The target is an IprA winged helix-turn-helix domain-containing protein from Enterobacteriaceae, or possibly one domain of it.

Target sequence: MLEIPRESIKRLGDMIIQYGYSFHLAEGNELIRTSPDGEPLFFYLVKGQVRYELSDDYWLSSVRAPMVLGFVDYYYPNEYAGRFFTETETSGFYLSAEKVGQLISENDLWYDVSVVLSYIIRRLLAREVLLSSSNAYKIICHYLNILNSECPEVKERLSALYYLHKHTKLSKSMISLIISELKKGEYIDISKGHLKSIKFLPESF

The binder is an 83-residue minibinder with two helices.

Starting sequence: GITAEEIRRRREEVKNQLVEESLVFLRRMLKEILIRMQDDGDDDGDDDVFRLLLALLRAVEAVIREMRREREEEEEDDDDDDD

Co-folded model of the target and the binder:
Amino acid sequence: MLEIPRESIKRLGDMIIQYGYSFHLAEGNELIRTSPDGEPLFFYLVKGQVRYELSDDYWLSSVRAPMVLGFVDYYYPNEYAGRFFTETETSGFYLSAEKVGQLISENDLWYDVSVVLSYIIRRLLAREVLLSSSNAYKIICHYLNILNSECPEVKERLSALYYLHKHTKLSKSMISLIISELKKGEYIDISKGHLKSIKFLPESF
Amino acid sequence: GITAEEIRRRREEVKNQLVEESLVFLRRMLKEILIRMQDDGDDDGDDDVFRLLLALLRAVEAVIREMRREREEEEEDDDDDDD
């Protein structure tokens, strides 16, 4: 499990708070990553969480506050870099990427940028290894554990089938089959399609 | 002896060098993974992940350049202050 670089996140976040502007979004809204003038923005999430979507049908990960966002768009804009949507009520601060870059240099924060960027990259690489080197059962168990640890608001909104389908490349029929067998064996508790608890997940099925 | 300010400066230099070396390592790992993904790029979903990892590689390269440029500027400033 990767350690969250809380001190570096806080140092970057404090800078964004000092010079930036507050925002507040209800659940289900896109966090727009560019200003009306088209300038990339950095965000410091103080409360809530957002979902990173590469496409309508493919969710990469969720990002919980506290966290800094904006590195990808600032250093190399990419039309296919994905979008952030709030999964809960979310608030924080934002600041133009140009100003953030200036402040990083002025306040000697390149170390903190490097630590946070490394954390993000290592999480994404670990995900790619899991998806490329694990069978469907292991992938489903991994995401069932993540879903089980989500806040109650998210667990109540998302069915297990929908959640797993969005985070994996597995077919709905494959996911449904494995969920059904886990429920039949009483390894998990699902009510109306929503994960209530995990008793334990056997190593193989 | 060495002043407290000089000790802090030396510690920061070592810290920055270690961080830069870590980024150079991540740059290499990202390049290797991107090459492997190009060999197996038959899914649109993989194409989106490829573009994200490519953007992250370029971000790492930009940060490395900024750290090196800032270090060079600090060396020039120190030389000027000796006057």
């Amino acid at each position: 499990m990767l350690e969250i670089p809380r001190e570096s996140i806080k140092r970057l976040g404090d800078m964004i708070i000092q010079y930036g502007y507050s925002f507040h979004l209800a659940e289900g809204n896109e966090l727009i990553r560019t200003s009306p003038d088209g300038e990339p923005l950095f965000f410091y999430l103080v409360k809530g969480q957002v979902r990173y979507e590469l496409s309508d049908d493919y969710w990469l990960s969720s990002v919980r506050a506290p966290m800094v966002l904006g590195f990808v768009d600032y250093y190399y804009p990419n039309e296919y870099a994905g979008r952030f949507f709030t999964e809960t009520e979310t608030s924080g601060f934002y600041l133009s990427a140009e100003k953030v870059g200036q402040l990083i240099s002025e306040n000697d924060l390149w170390y903190d940028v490097s630590v946070v960027l490394s954390y993000i990259i290592r999480r994404l690489l670990a995900r790619e290894v899991l998806l490329s080197s694990s069978n469907a059962y292991k992938i489903i168990c991994h995401y069932l554990n993540i879903l089980n640890s989500e806040c109650p608001e998210v667990k109540e909104r998302l069915s297990a089938l929908y959640y797993l389908h969005k985070h994996t490349k597995l077919s709905k029929s494959m996911i449904s089959l494995i969920i059904s067998e886990l429920k039949k064996g009483e390894y998990i508790d699902i009510s109306k399609g929503h994960l209530k608890s995990i008793k334990f997940l056997p190593e193989s099925f | 002896g060495i002043t407290a300010e000089e000790i802090r400066r030396r510690r920061e230099e070592v810290k920055n060098q270690l961080v830069e070396e870590s980024l150079v390592f991540l740059r290499r790992m990202l390049k290797e993974i991107l090459i492997r993904m190009q060999d197996d790029g038959d899914d649109d979903g993989d194409d989106d992940v490829f573009r994200l990892l490519l953007a992250l590689l370029r971000a790492v390269e930009a940060v490395i350049r900024e750290m090196r440029r800032e270090r060079e500027e600090e060396e020039e400033d120190d030389d000027d202050d000796d006057d």

The site on the target includes a helical stretch from Leu109 to Glu128, an aromatic-rich region from Phe71 to Tyr80, and the strand residues Tyr52 and Leu54. Every structure and binding effect described here is a computed prediction, and nothing has been measured. Mutations are always in the binder, and each variant is compared with the parent, the best design up to that point.

## Variant 1: K15R+A62F

The way I see it, K15R+A62F is a predicted gain for binding. The starting design has no reliable placement on the target, whereas now Arg15, in the first helix, lies against the target's Tyr111, and Phe62, in the second, meets its Tyr75 and Trp110. A phenyl ring offers these aromatics far more surface than a methyl group, though either mutation could be responsible. Both are carried forward.

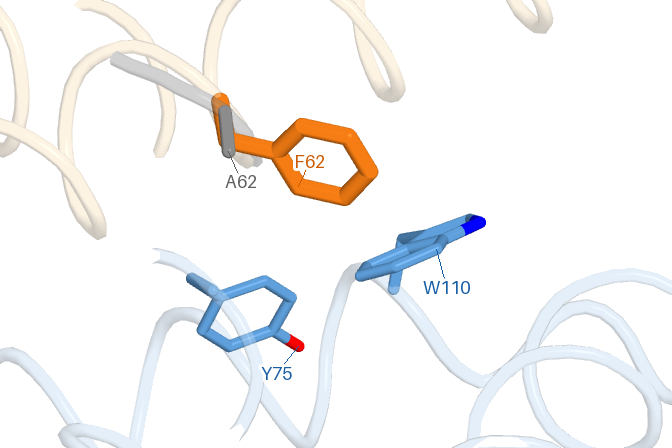
A62F beside the target's Tyr75 and Trp110, with the old side chain gray, the new one orange and target residues blue. Each close-up shows one of several predicted models, with close polar atoms joined by dashes; only those that persist from model to model count as bonds in the text.

## Variant 2: V49L+E70Q

Consider V49L+E70Q, which is predicted to improve binding. Both sit in the second helix. Glu70 hydrogen-bonds to the target's Trp110 but holds a negative charge near its Asp108; neutral Gln70 rests against that aspartate, plausibly relieving repulsion. Leu49 only grazes the target's Leu54 and Glu128, although Val49 sat firmly against Leu54. Elsewhere, the binder's Val19, Leu26 and Leu53 gain contacts with the target's Ser114, Ile121 and Leu124, respectively. This variant becomes the parent.

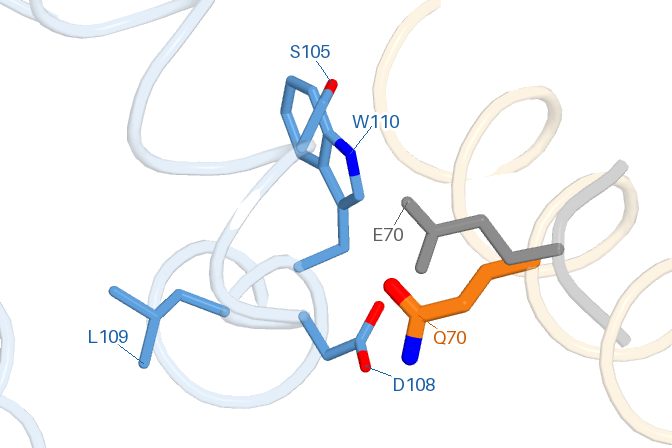
E70Q with the target's Ser105, Asp108, Leu109 and Trp110.

## Variant 3: L23N+R51T

Given L23N+R51T, the variant is expected to fall far short of the parent in binding, and it can no longer be placed reliably. In the parent, Leu23 of the first helix rests on the target's Ser114, while Arg51 of the second only brushes its Glu79 and Tyr80. Making the closely fitted leucine polar seems the likelier cause, but the pair cannot be separated. Neither is kept.

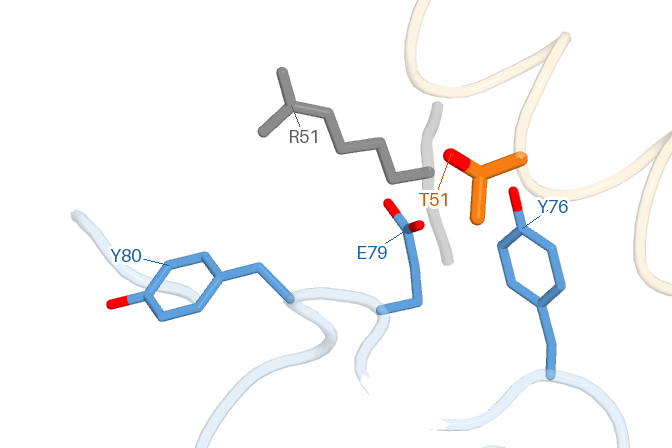
R51T near the target's Tyr76, Glu79 and Tyr80, with the variant overlaid on the parent's pose.

## Variant 4: L26I+R51A

The L26I+R51A variant is a weaker predicted binder than the parent. In the first helix, Ile26 meets the same target residues as Leu26: Ser118, Ile121 and Arg122. Ala51 trades arginine's faint contact with the target's Glu79 and Tyr80 for an equally faint one with Asn78. These contacts do not explain the loss, although isoleucine's branch near the backbone may suit the helix less well. The parent stays.

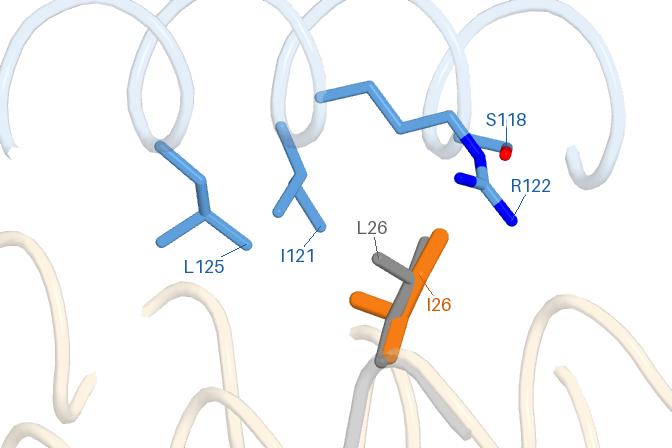
L26I among the target's Ser118, Ile121, Arg122 and Leu125.

## Variant 5: L23P+A55T

With L23P+A55T, predicted engagement of the target is greatly reduced, and no dependable binding arrangement emerges. The parent has Leu23 against the target's Ser114 and Ala55, in the second helix, against its Tyr76. Proline interrupts a helix's backbone hydrogen bonds, and threonine could crowd the tyrosine. Both replacements of Leu23 accompany large losses, which suggests it matters, though each comes with another mutation. The pair is dropped.

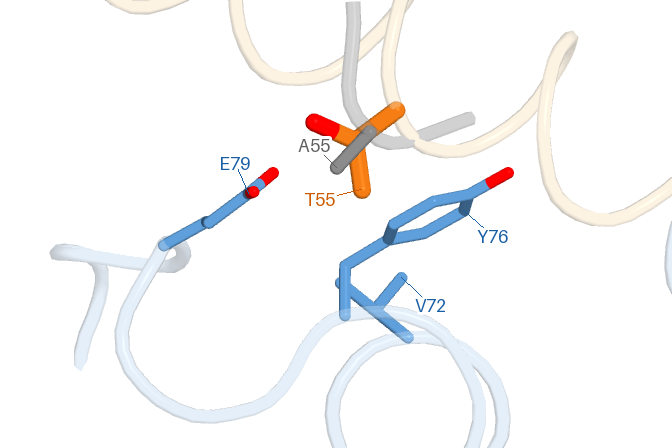
A55T near the target's Val72, Tyr76 and Glu79.

## Variant 6: A59G+F62V

As I read it, A59G+F62V is a large predicted loss for binding. Both shrink side chains in the second helix. Ala59 sits against the target's Tyr75, whereas Gly59 hardly reaches Tyr75 or Leu117. Val62 keeps the target's Tyr75 but loses Trp110, and the binder's Leu53 leaves the target's Leu124. Poorer filling of this aromatic patch probably contributes, as may glycine's tendency to loosen helices. The parent is unchanged.

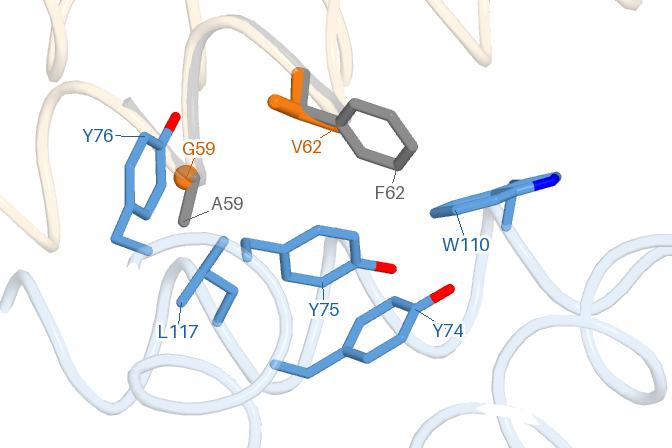
F62V and A59G with the target's Tyr74, Tyr75, Tyr76, Trp110 and Leu117.

## Variant 7: N16V+R58L

Consider N16V+R58L, which leaves predicted binding about where it was. Val16, in the first helix, sits more firmly against the target's Tyr111 than Asn16 does. Leu58, in the second, keeps arginine's contact with the target's Tyr76 but cannot supply its hydrogen bond. The binder's Met67 gains the target's Ser114, while its Asp48 loses a hydrogen bond to Ser55. These changes may be minor or may cancel, and neither mutation is retained.

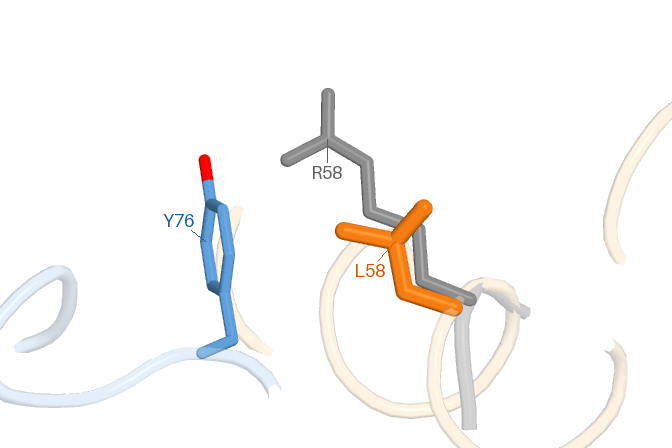
R58L beside the target's Tyr76.

## Variant 8: D48A

Given D48A, the variant is expected to surpass the parent in binding. Asp48, early in the second helix, hydrogen-bonds to the target's Ser55 but lies near its negatively charged Asp56. Ala48 instead nestles against the target's Leu54, as does the binder's Leu52 now, although Val19 loses the target's Val115. This mutation stands alone, so it earns the credit: less repulsion and more nonpolar contact apparently outweigh a hydrogen bond. It is carried forward.

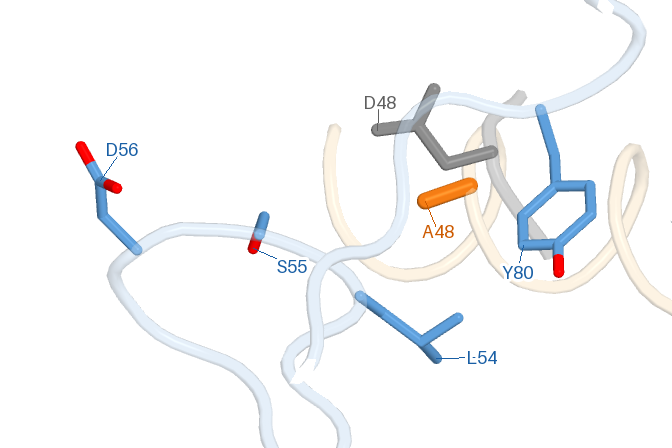
D48A with the target's Leu54, Ser55, Asp56 and Tyr80.

## Variant 9: I35E+G45E

The I35E+G45E variant is much the same as the parent in predicted binding. Position 35, in the first helix, has no lasting target contact with either residue. In the second helix, Gly45 skims the target's Leu54, Tyr58 and Lys169; Glu45 hydrogen-bonds to Ser55 and leans on Tyr58, but approaches the like charge of Asp57. The binder's Met29 gains the target's Leu125, while Leu52 loses Leu54. The trade looks even, and the parent stays.

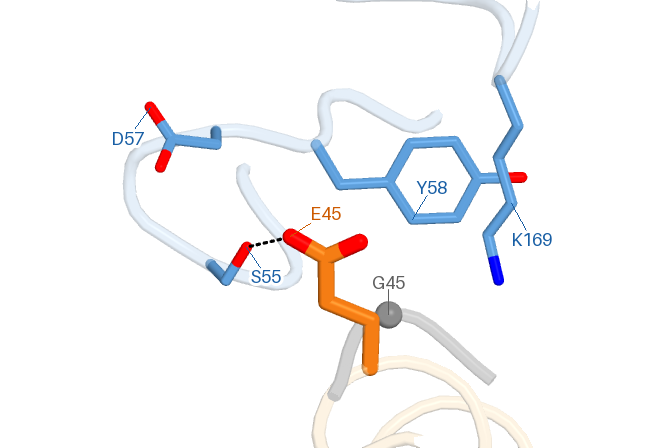
G45E near the target's Ser55, Asp57, Tyr58 and Lys169.

## Variant 10: R58Y+E66A

With R58Y+E66A, modelled engagement of the target is comparable to the parent's. In the second helix, the new tyrosine gives up Arg58's contact with the target's Tyr76 and only brushes Tyr75. Ala66 meets the target's Trp110 just as Glu66 does. The binder's Ala55 gains the target's Val72, while Leu52 loses Leu54. Arginine at 58 and glutamate at 66 both seem dispensable, but the replacements are not adopted.

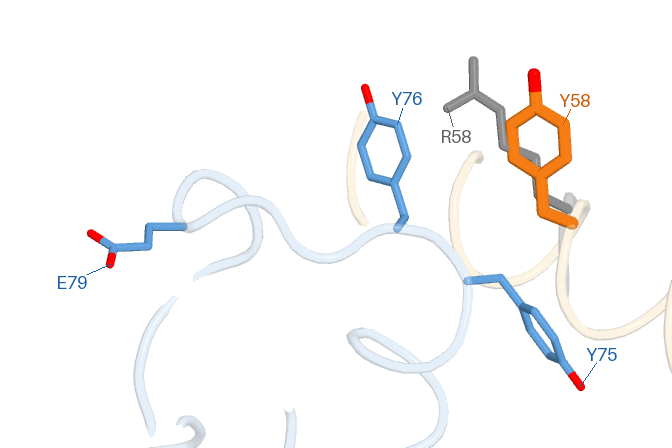
R58Y near the target's Tyr75, Tyr76 and Glu79.

## Variant 11: V60W+M67Q

To my eye, V60W+M67Q is a large predicted loss for binding. Both lie in the second helix. Val60 rests on the target's Leu117, while Trp60 also reaches Ser114, Ser118 and Ile121. Gln67 settles on the target's Tyr111, which Met67 only grazes. The binder's Ser22, Phe25 and Met29 gain contacts, but Val19 loses the target's Tyr111 and Ser114, and Leu23 also loses Ser114. The bulky tryptophan may be displacing the first helix, though glutamine could contribute. Both are discarded.

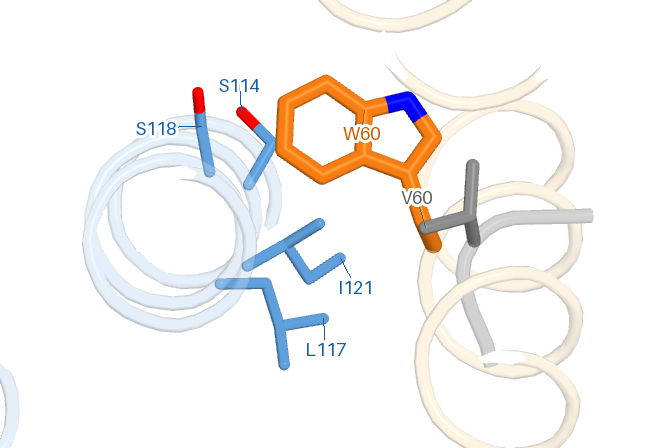
V60W against the target's Ser114, Leu117, Ser118 and Ile121.

## Variant 12: M29R+E73R

Consider M29R+E73R, which improves modelled binding. Glu73, late in the second helix, has no stable target partner, whereas Arg73 forms a salt bridge with the target's Asp108. Arg29, in the first helix, skims the target's Leu125 just as methionine does. The binder's Met67 firms up against the target's Trp110 and Tyr111, and Val19 regains Val115, while Ile33 loses Leu125. The charge pairing is the likeliest explanation, though it is not tested alone. Both mutations enter the parent.

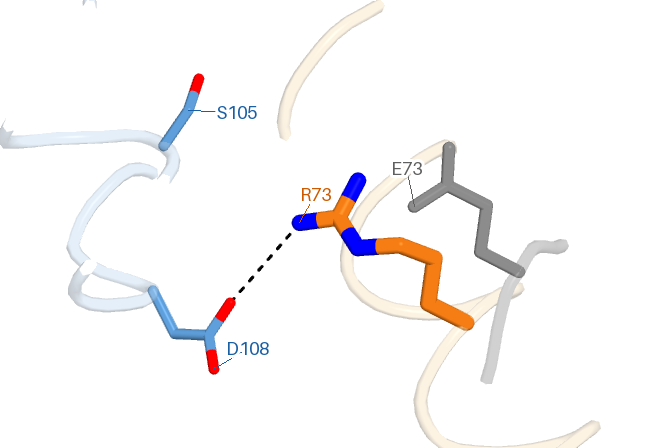
E73R with the target's Ser105 and Asp108.

## Variant 13: R51Q+D81E

Given R51Q+D81E, the variant is expected to roughly equal the parent in binding. Gln51 lies against the target's Tyr80 as Arg51 does, and position 81, in the binder's acidic tail, makes no persistent contact before or after. The salt bridge from the binder's Asp46 to the target's Lys169 disappears at little apparent cost. The parent is retained.

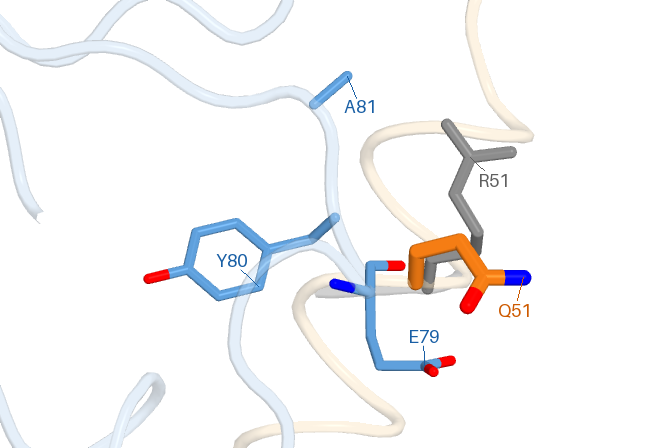
R51Q beside the target's Glu79, Tyr80 and Ala81.

## Variant 14: L49Q+L52I

The L49Q+L52I variant is a far weaker predicted binder than the parent. In the parent's second helix, Leu49 touches the target's Leu54, and Leu52 fits among its Tyr52, Leu54 and Val72. Gln49 instead hydrogen-bonds to the target's Glu128, and Ile52 keeps only Tyr52. Both thus leave Leu54, and a hydrogen bond seems poor compensation for that hydrophobic fit. Their separate shares are unknown, and neither is kept.

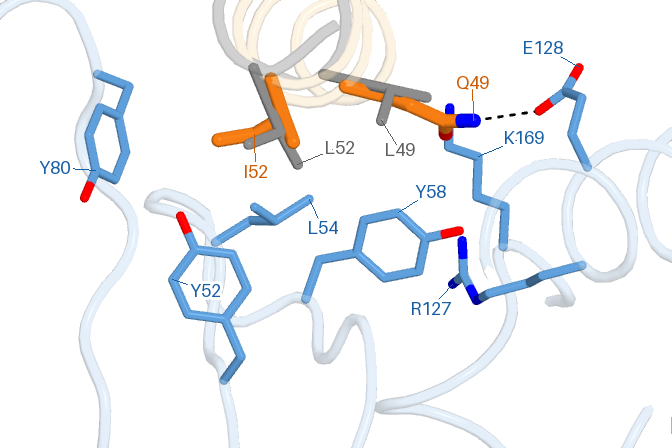
L52I and L49Q with the target's Tyr52, Leu54, Tyr58, Tyr80, Arg127, Glu128 and Lys169.

## Variant 15: R51Q

With R51Q alone, predicted engagement of the target is comparable to the parent's. Glutamine preserves arginine's contact with the target's Tyr80, so the positive charge appears unnecessary. Side-chain length might matter, since the shorter threonine and alanine appear in losing variants, but their partner mutations could explain those results. Arg51 stays.

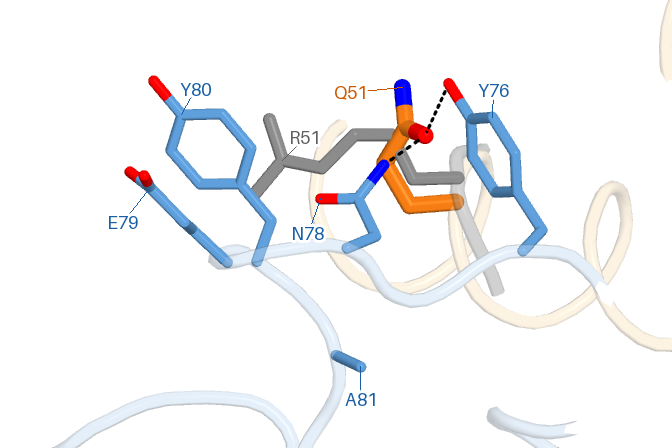
R51Q with the target's Tyr76, Asn78, Glu79, Tyr80 and Ala81.

## Variant 16: N16D

The way I see it, N16D is a predicted non-event for binding. Asn16 in the first helix rests against the target's Tyr111, and Asp16 makes only slight contact with it. Together with the earlier valine, this suggests a tolerant position. The parent keeps asparagine.

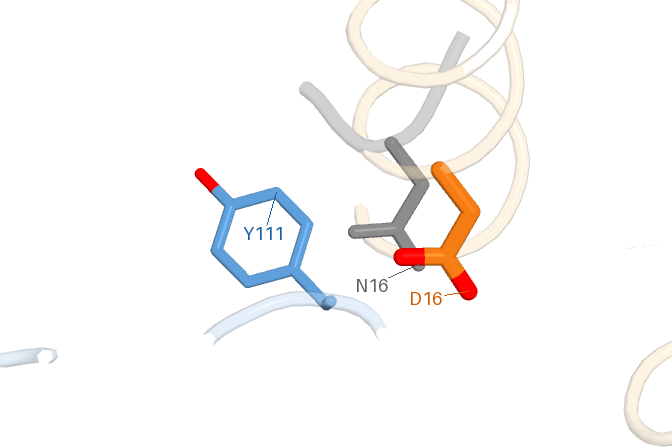
N16D beside the target's Tyr111.

## What this target wants from a binder

The best design is variant 12, carrying K15R+M29R+D48A+V49L+A62F+E70Q+E73R. Its predicted binding is far better than that of the start, and its interface is modelled with confidence.

Final sequence: GITAEEIRRRREEVRNQLVEESLVFLRRRLKEILIRMQDDGDDDGDDALFRLLLALLRAVEFVIREMRRQREREEEDDDDDDD

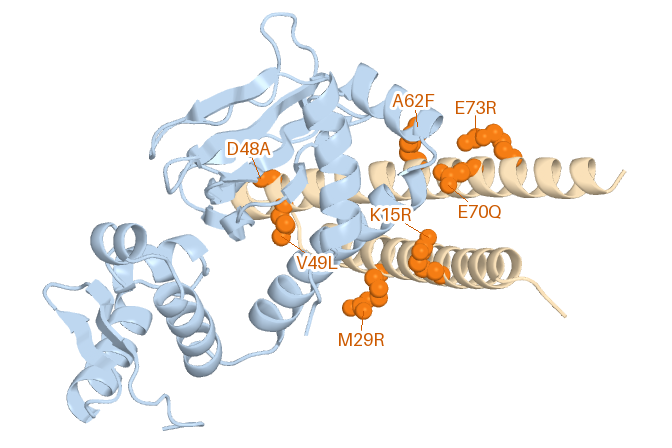
The whole final complex, with the target pale blue, the binder pale orange and side chains that differ from the start as orange spheres.

The predictions favor a well-fitted, largely nonpolar face across both binder helices. Val19, Leu23, Leu26 and Leu30 of the first helix, with Leu53, Leu56, Val60 and Val63 of the second, cover the target's helical stretch from Trp110 to Leu124. A large aromatic at binder position 62 suits the target's Tyr74, Tyr75 and Trp110. Alanine at 48 and leucines at 49 and 52 suit the patch around the target's Leu54.

At the edges, the predictions favor respecting the target's negative charges: a neutral residue at binder position 48, near Asp56, and neutral 70 with positive 73, near Asp108. Binder positions 16, 35, 58, 66 and 81 appear tolerant, and 51 accepts glutamine.

The modelled losses argue against polar residues at binder positions 23 and 49, proline or glycine within the contacting helices, a smaller side chain at 62, a bulky one at 60, and isoleucine in place of leucine at 26 or 52. These warnings all come from paired mutations, so each is an inference. Extra contacts alone do not ensure better predicted binding, especially when they come at the expense of the existing hydrophobic fit.